The target is the HPt domain-containing protein from Reichenbachiella sp. 5M10.

Target sequence: MTSKPNMSNIQAMSRGNKTFEDALLTVVRQELPEEILVFEECIAHLRWMDAAECVHKIKHKISLLGMEEAFLRAEEYENQLKKGESFGEVEFRKLLDSMKTFLEL

Starting minibinder: SEEEELERKILKLARKMIRLNYRYLRIKKRGNGGDEEAVQEIRREFRKLVEEFNRLVKRLEELRRREEE

Structure prediction before any mutation:
Amino acid sequence: MTSKPNMSNIQAMSRGNKTFEDALLTVVRQELPEEILVFEECIAHLRWMDAAECVHKIKHKISLLGMEEAFLRAEEYENQLKKGESFGEVEFRKLLDSMKTFLEL
Amino acid sequence: SEEEELERKILKLARKMIRLNYRYLRIKKRGNGGDEEAVQEIRREFRKLVEEFNRLVKRLEELRRREEE
């Protein structure tokens, strides 16, 4: 199972149409940076429930980028945040870094 | 402009596709495959969005070609 960003799901959805692939990536490139900034702000102020909402939004991009294992791990982290716990933050930040690298952000 | 409007519409469709993909994956991942009607409805919506997307992209490409002339 893949835990790194990849194009397989986007390619399946777009059926190889390059313009379609570019539109999907454009949306992710536009939205992910702000979602990460809000996540960072929430974590810095210990607003765990608000951080969980950011993780929820980011999971849509994780799913789009075909990271099935990372999706499950993000879901676990989101649930921890909803309980007022911060376990899993380091792993989630590594995931965010890999997404930013893949998207050239 | 018409180009900016089309670009906005295309990105709005892409956002819908991302949300629809998430819904589809949640249904399939949970192993609750007994709801075949919901899965088929999602697939129909995917097809409609793809058709609309292709139409808008063709129009956008036509506009960009005219501006290069």

All structures and binding effects described here are computed predictions, not measurements.

Problem: Is predicted binding lower or higher after p.Ile10Leu, p.Asn21Asp and p.Arg26Tyr in the binder's first helix?

Solution: Lower, so the starting sequence remains the working design. Asp21 keeps the hydrogen bonds to target Asn9 and Ser63, but brings a charge that may be costly to bury. Tyr26 removes a like-charge pairing with target Lys59 yet only grazes Phe71 and Glu75, and Leu10 finds no steady partner. No single replacement can be blamed.

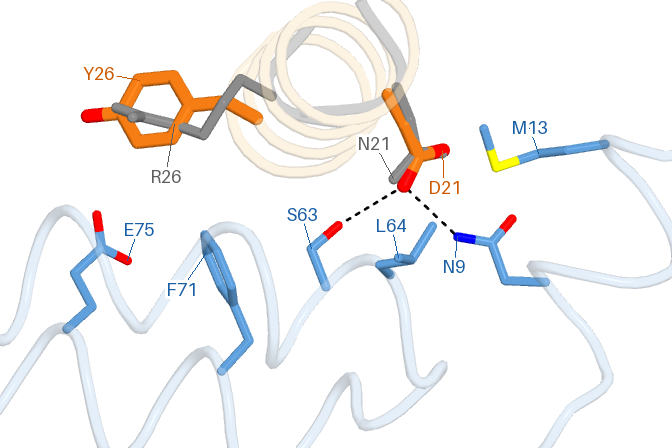
p.Asn21Asp and p.Arg26Tyr near target Asn9, Ser63, Phe71 and Glu75, with old side chains gray, new ones orange and target residues blue. Each close-up shows one of several predicted models, with close polar atoms joined by dashes; a bond that most other predictions lack is treated as absent in the text.

Problem: How do p.Lys28Arg in the first helix and p.Arg47Asn and p.Val50Arg in the second affect the computed favourability of binding?

Solution: It goes up, and all three enter the working design. Val50 hardly reached the target, whereas the longer Arg50 hydrogen-bonds to the backbone of target Met13 and lies against target Arg15 and Phe20. That reach may outweigh the neighbouring positive charge. Asn47 only brushes target Arg15 and Arg28 has no steady contact, but the credit belongs to the set.

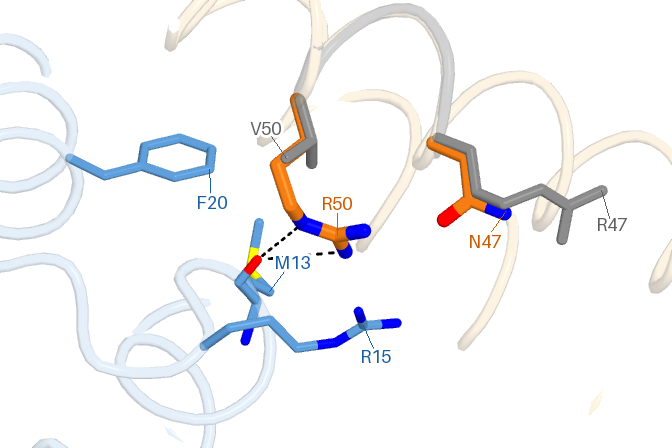
p.Val50Arg and p.Arg47Asn beside target Met13, Arg15 and Phe20.

Problem: Is the binder expected to attach better after p.Tyr22Thr in the first helix, with p.Asn54Leu and p.Val57Thr in the second?

Solution: No, less well. Tyr22 spreads across target His56, Lys59, His60 and Phe71. The smaller Thr22 hydrogen-bonds to His60 and Ser63 but gives up His56 and Lys59. Leu54 gains target Phe20, while Thr57 loosens on Thr19 and binder Leu11 loses some packing. The scattered losses may add up.

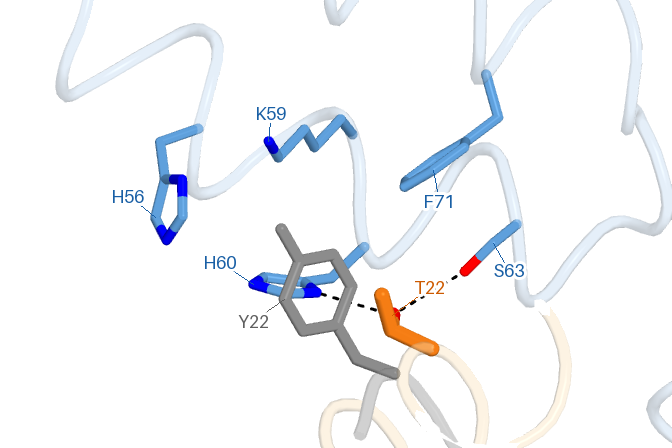
p.Tyr22Thr among target His56, Lys59, His60, Ser63 and Phe71.

Problem: How does p.Met17Tyr, in the first helix, rate for predicted binding?

Solution: Harmful, most likely. The tyrosine adds target Met13 to the methionine's contact with Phe20. However, binder Arg50 loses its backbone hydrogen bond and its hold on Phe20, and binder Phe53 leaves target Ala23. The rigid ring seems to crowd its neighbours.

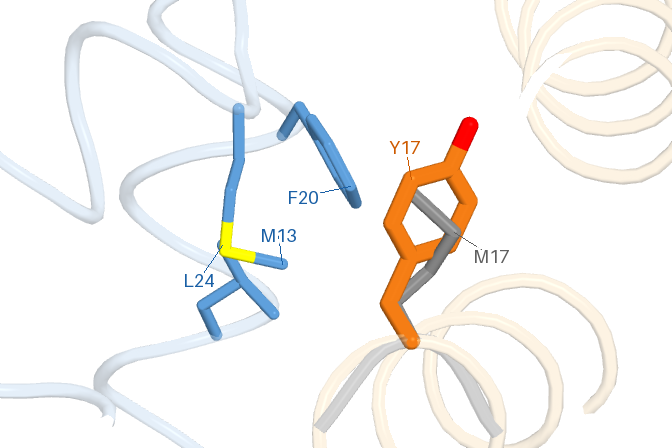
p.Met17Tyr next to target Met13, Phe20 and Leu24.

Problem: Is the p.Leu11Tyr variant a weaker or stronger partner for the target in the model?

Solution: Apparently neither, so leucine stays. This first-helix position trades target Ala23 for Gln30 and a hydrogen bond to Glu31, keeping Thr26 and Val27. Binder Lys29 also loses its salt bridge to target Glu75. Gains and losses seem to cancel.

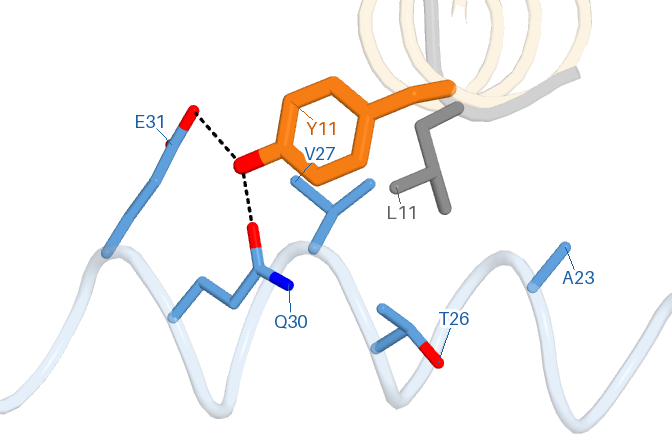
p.Leu11Tyr with target Ala23, Thr26, Val27, Gln30 and Glu31.

Problem: Does p.Leu25Thr, in the first helix, lower or raise predicted binding?

Solution: It raises it, and Thr25 joins the working design. Leucine only rested on target Phe71. Threonine keeps that contact and hydrogen-bonds to Ser63, so its methyl and hydroxyl probably suit this half-greasy, half-polar spot. Binder Tyr22 also gains a hydrogen bond to target Lys59, and binder Lys29 switches its salt bridge from Glu75 to Glu68.

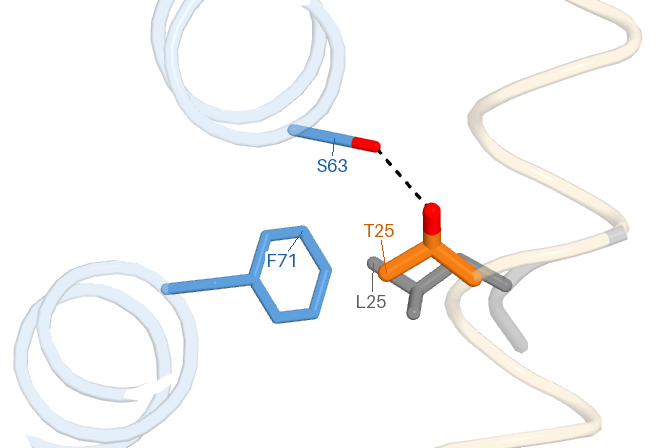
p.Leu25Thr beside target Ser63 and Phe71.

Problem: What happens to the computed favourability of binding with p.Ile18Lys and p.Arg30Gln in the first helix and p.Arg50Lys in the second?

Solution: It goes down. Ile18 fits against target Leu24, Val27, His60 and Leu64. Lys18 reaches Glu31 for a salt bridge, but abandons Leu24 and Val27 and approaches the positive Lys61. Gln30 forfeits a salt bridge to target Glu75, and Lys50 keeps only the like-charge pairing with target Arg15. Any of these could contribute.

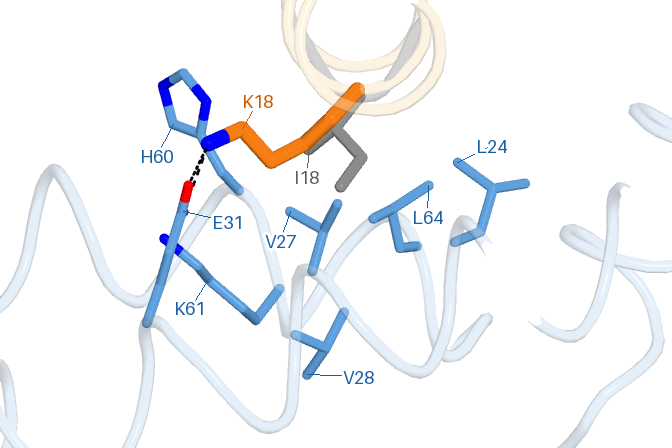
p.Ile18Lys among target Leu24, Val27, Glu31, His60, Lys61 and Leu64.

Problem: Do p.Glu7Tyr and p.Arg19Gly in the first helix, plus p.Val57Gln in the second, make the modelled binder attach better?

Solution: No, about as before, and the working design is unchanged. Tyr7 only skims target Thr26, and position 19 stays marginal at His60. Gln57 adds hydrogen bonds to target Asn17 and Thr19, but binder Arg50 slips off Phe20. Exposed hydrogen bonds often gain little, because water offers the same.

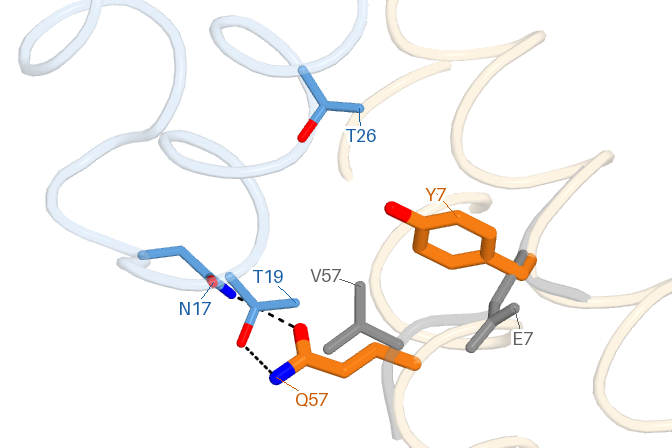
p.Val57Gln and p.Glu7Tyr with target Asn17, Thr19 and Thr26.

Problem: How do p.Met17Ala and p.Tyr22Phe in the first helix, with p.Asn54Glu in the second, rate for expected binding?

Solution: Neutral, most likely, and none is kept. Ala17 loses target Met13 but still meets Phe20. Phe22 preserves the ring's packing without the hydrogen bond to target Lys59, and Glu54, like the asparagine, just grazes target Asn17.

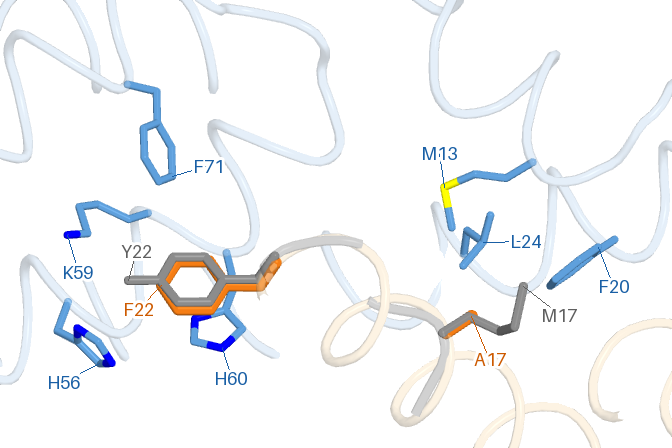
p.Tyr22Phe and p.Met17Ala with target Met13, Phe20, His56, Lys59, His60 and Phe71.

Problem: Do the first-helix replacements p.Asn21Leu, p.Tyr22Phe and p.Lys29Leu give a weaker or stronger predicted partner?

Solution: Apparently neither, so they are dropped. Leu21 exchanges hydrogen bonds to target Asn9 and Ser63 for packing on Asn9 and Leu64, retaining Met13. Leu29 gives up the Glu68 salt bridge and gains target Phe71, while Phe22 again loses its bond to Lys59. Hydrophobic contact may compensate for the polar losses.

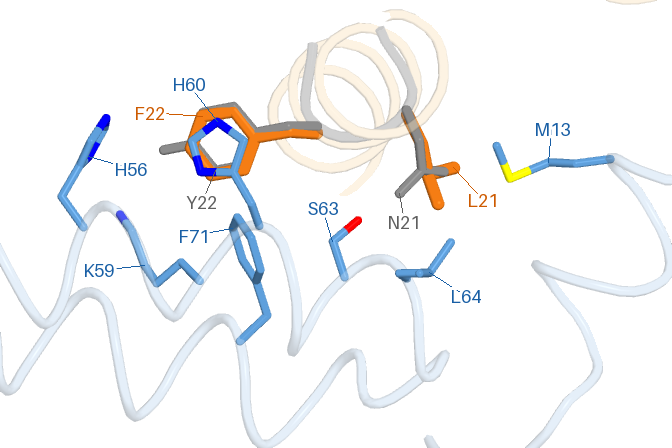
p.Tyr22Phe and p.Asn21Leu with target Met13, Lys59, His60, Ser63, Leu64 and Phe71.

Problem: Is computed binding lower or higher after p.Lys9Arg?

Solution: Neither; it is essentially the same, and lysine stays. This first-helix position has no lasting contact with the target in either form, and its charge is conserved.

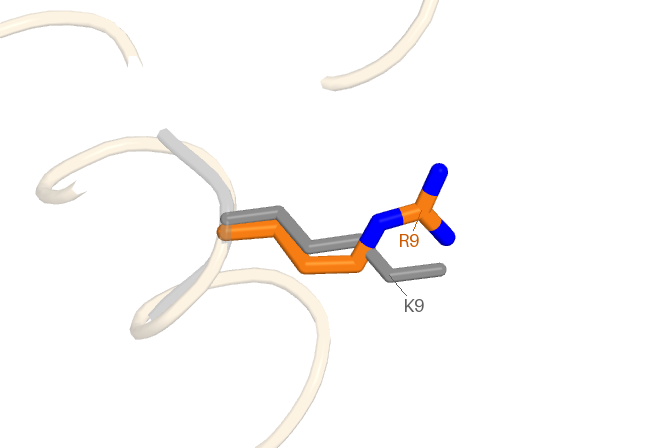
p.Lys9Arg, with no target residue near enough to draw.

Problem: How does p.Tyr22Phe alone affect the predicted favourability of binding?

Solution: It is unaffected, and tyrosine remains. The ring still covers target His56, Lys59, His60 and Phe71. With only the hydroxyl removed, this variant suggests that the hydrogen bond to Lys59 contributes little.

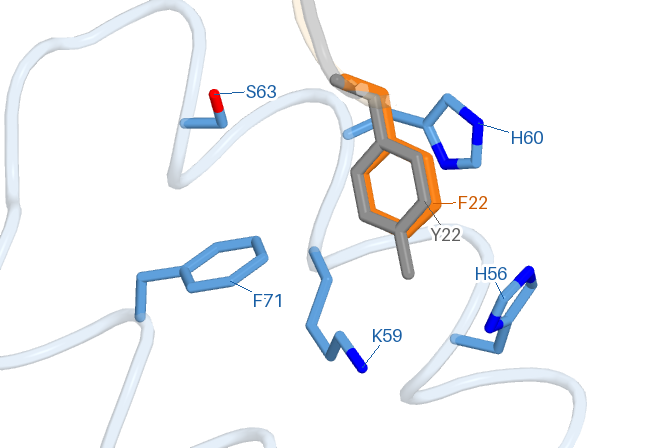
p.Tyr22Phe against target His56, Lys59, His60 and Phe71.

Problem: Is the binder predicted to attach better with p.Tyr22Phe, p.Arg26Val and p.Lys29Leu along its first helix?

Solution: No, about as before, so nothing carries forward. Phe22 packs as it did alone. Val26 loses the arginine's salt bridge to target Glu75 and most of its contact with Phe71. Leu29 leaves Glu68 and settles on Phe71 and Leu72. These salt bridges look replaceable.

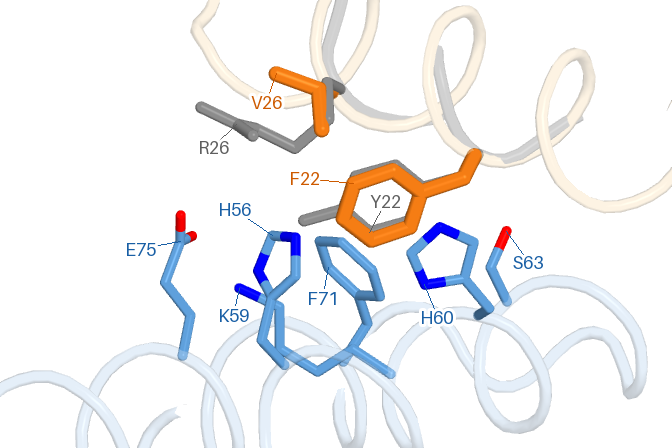
p.Tyr22Phe and p.Arg26Val with target His56, Lys59, His60, Phe71 and Glu75.

Problem: How do p.Asn21Ile and p.Tyr22Val in the first helix, with p.Asn54Thr in the second, rate for modelled binding?

Solution: Neutral, most likely, and the working design stands. Ile21 replaces hydrogen bonding with packing on target Asn9, Met13 and Leu64. Val22 reaches only His60 and Leu64, Thr54 has no steady contact, and packing thins elsewhere. The contacts do not readily explain why losing the ring is tolerated.

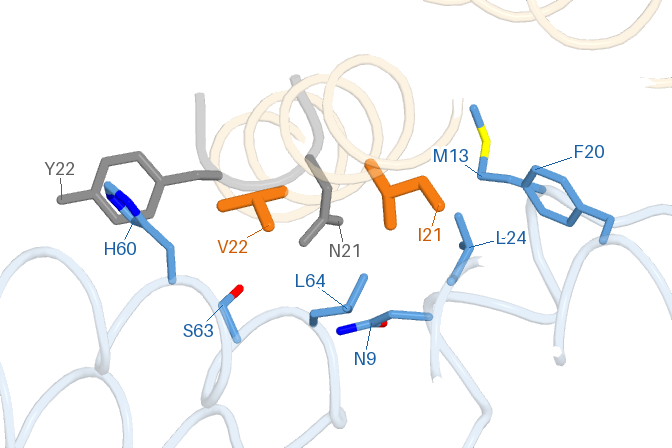
p.Asn21Ile and p.Tyr22Val near target Asn9, Met13, His60, Ser63 and Leu64.

Problem: Is the variant with p.Arg15Gln, p.Tyr22Trp and p.Arg30Glu, all in the first helix, a weaker or stronger predicted partner?

Solution: Much weaker, it appears. No reliable bound arrangement emerges, so the new contacts are unknown. Binder Arg15 had packed on target Val27, hydrogen-bonded to Gln30 and paired with Glu31, a salt bridge glutamine cannot make. Glu30 could repel target Glu75, and tryptophan may be too bulky, but these causes cannot be separated.

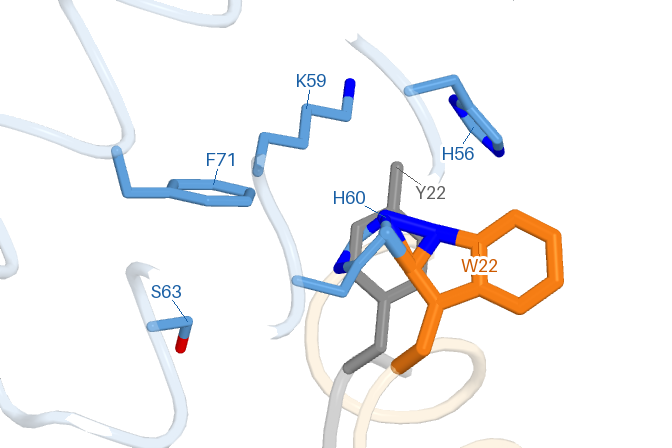
p.Tyr22Trp with target His56, Lys59, His60, Ser63 and Phe71.

Problem: Is expected binding lower or higher with p.Glu7Tyr alone?

Solution: Essentially the same, so glutamate stays. It has no steady contact, and the tyrosine merely brushes target Thr26. This early part of the first helix seems too peripheral for a ring to help.

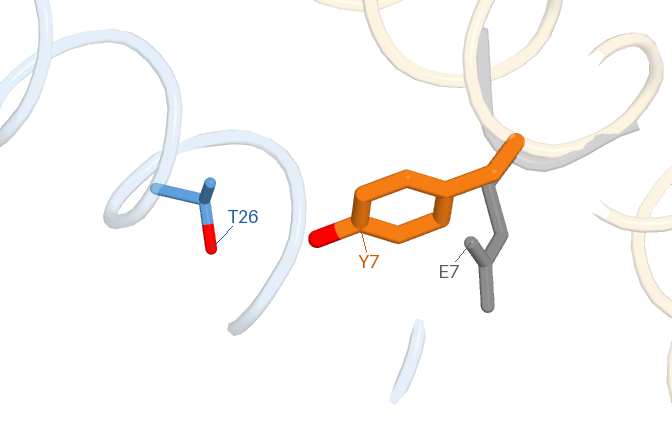
p.Glu7Tyr near target Thr26.

Problem: How is the computed favourability of binding affected by p.Met17Trp and p.Arg26Leu in the first helix and p.Phe53Tyr in the second?

Solution: It goes down. Trp17 adds target Leu24, and Leu26 loses the Glu75 salt bridge. Tyr53 keeps target Phe20 but leaves Thr19 and Ala23, hydrogen-bonding to the backbone of Met13 and Ser14. Binder Arg50 loses its own backbone bond and its Phe20 contact, as with p.Met17Tyr. Crowding is plausible, though no replacement is isolated.

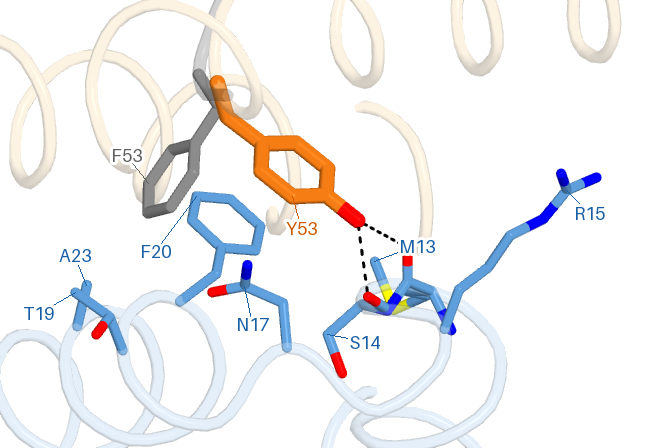
p.Phe53Tyr among target Met13, Ser14, Asn17, Thr19, Phe20 and Ala23.

Problem: Does p.Met17Ala alone make the modelled binder attach better?

Solution: No, about as before, and methionine stays. Alanine loses target Met13, while binder Leu49 gains Phe20 and binder Asn54 hydrogen-bonds to target Asn17. Binder Lys29 loses its salt bridge. Position 17 seems to tolerate shrinking better than added bulk.

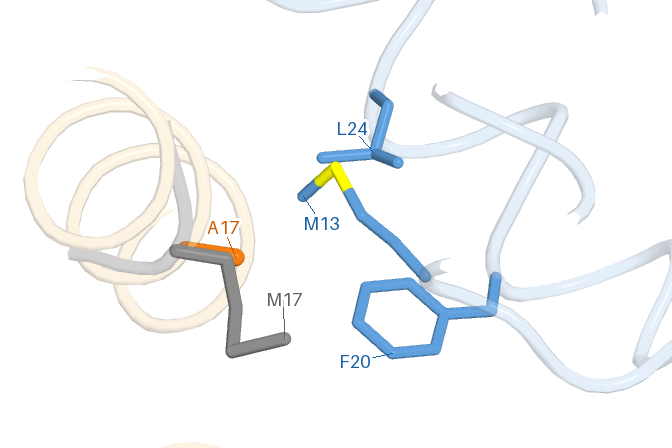
p.Met17Ala beside target Met13, Phe20 and Leu24.

Problem: How does p.Asn54Glu alone, in the second helix, rate for predicted binding?

Solution: Neutral, most likely, so it is not adopted. Where asparagine grazed target Asn17, glutamate forms a salt bridge with target Arg15 and meets Phe20. Possibly offsetting this, binder Met17 loses target Met13 and binder Tyr22 loses its bond to Lys59.

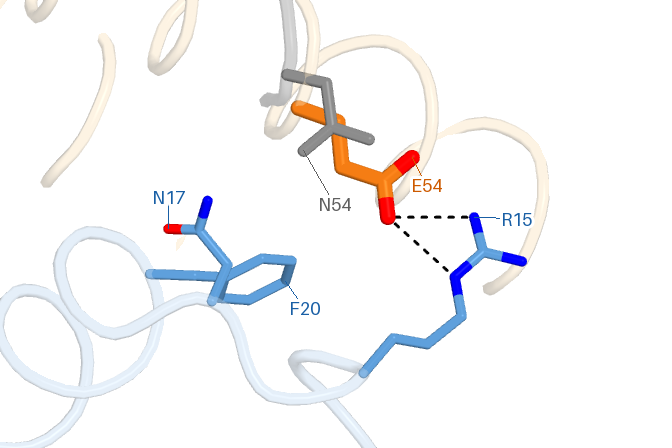
p.Asn54Glu with target Arg15, Asn17 and Phe20.

The best design overall carries p.Leu25Thr, p.Lys28Arg, p.Arg47Asn and p.Val50Arg. It is predicted to bind far better than the starting sequence, with a confidently modelled interface.

Final sequence: SEEEELERKILKLARKMIRLNYRYTRIRKRGNGGDEEAVQEIRREFNKLREEFNRLVKRLEELRRREEE

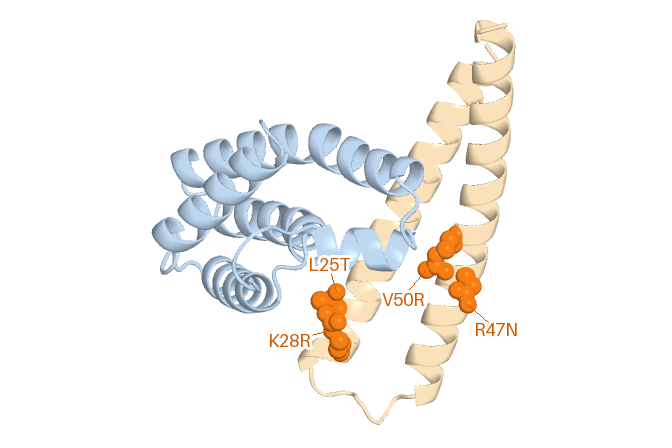
The final complex, with the target pale blue, the binder pale orange and side chains that differ from the start as orange spheres.

The predictions favor a hydrophobic centre, with binder Leu11, Ala14, Ile18 and Phe53 covering target Phe20, Ala23, Leu24, Val27 and Leu64. Binder position 17 suits methionine or alanine. Position 22 packs broadly with tyrosine or phenylalanine, though valine is tolerated in one combination, and position 21 accepts asparagine or an aliphatic residue.

The clearest single predicted gain is a small polar threonine at binder position 25, between target Ser63 and Phe71. Arginine at 50, reaching the backbone of target Met13, also belongs to a favored set. Binder Arg15 complements target Glu31, while Arg26, Arg28, Lys29 and Arg30 meet target Glu68 and Glu75, although the charges at 26 and 29 appear dispensable.

The predictions discourage a large ring at binder position 17. Less certainly, since these changes come in groups, they discourage charge at 18 or 21 and the loss of Arg15, Arg30 or Arg50. Extra contacts at the rim bring little predicted benefit.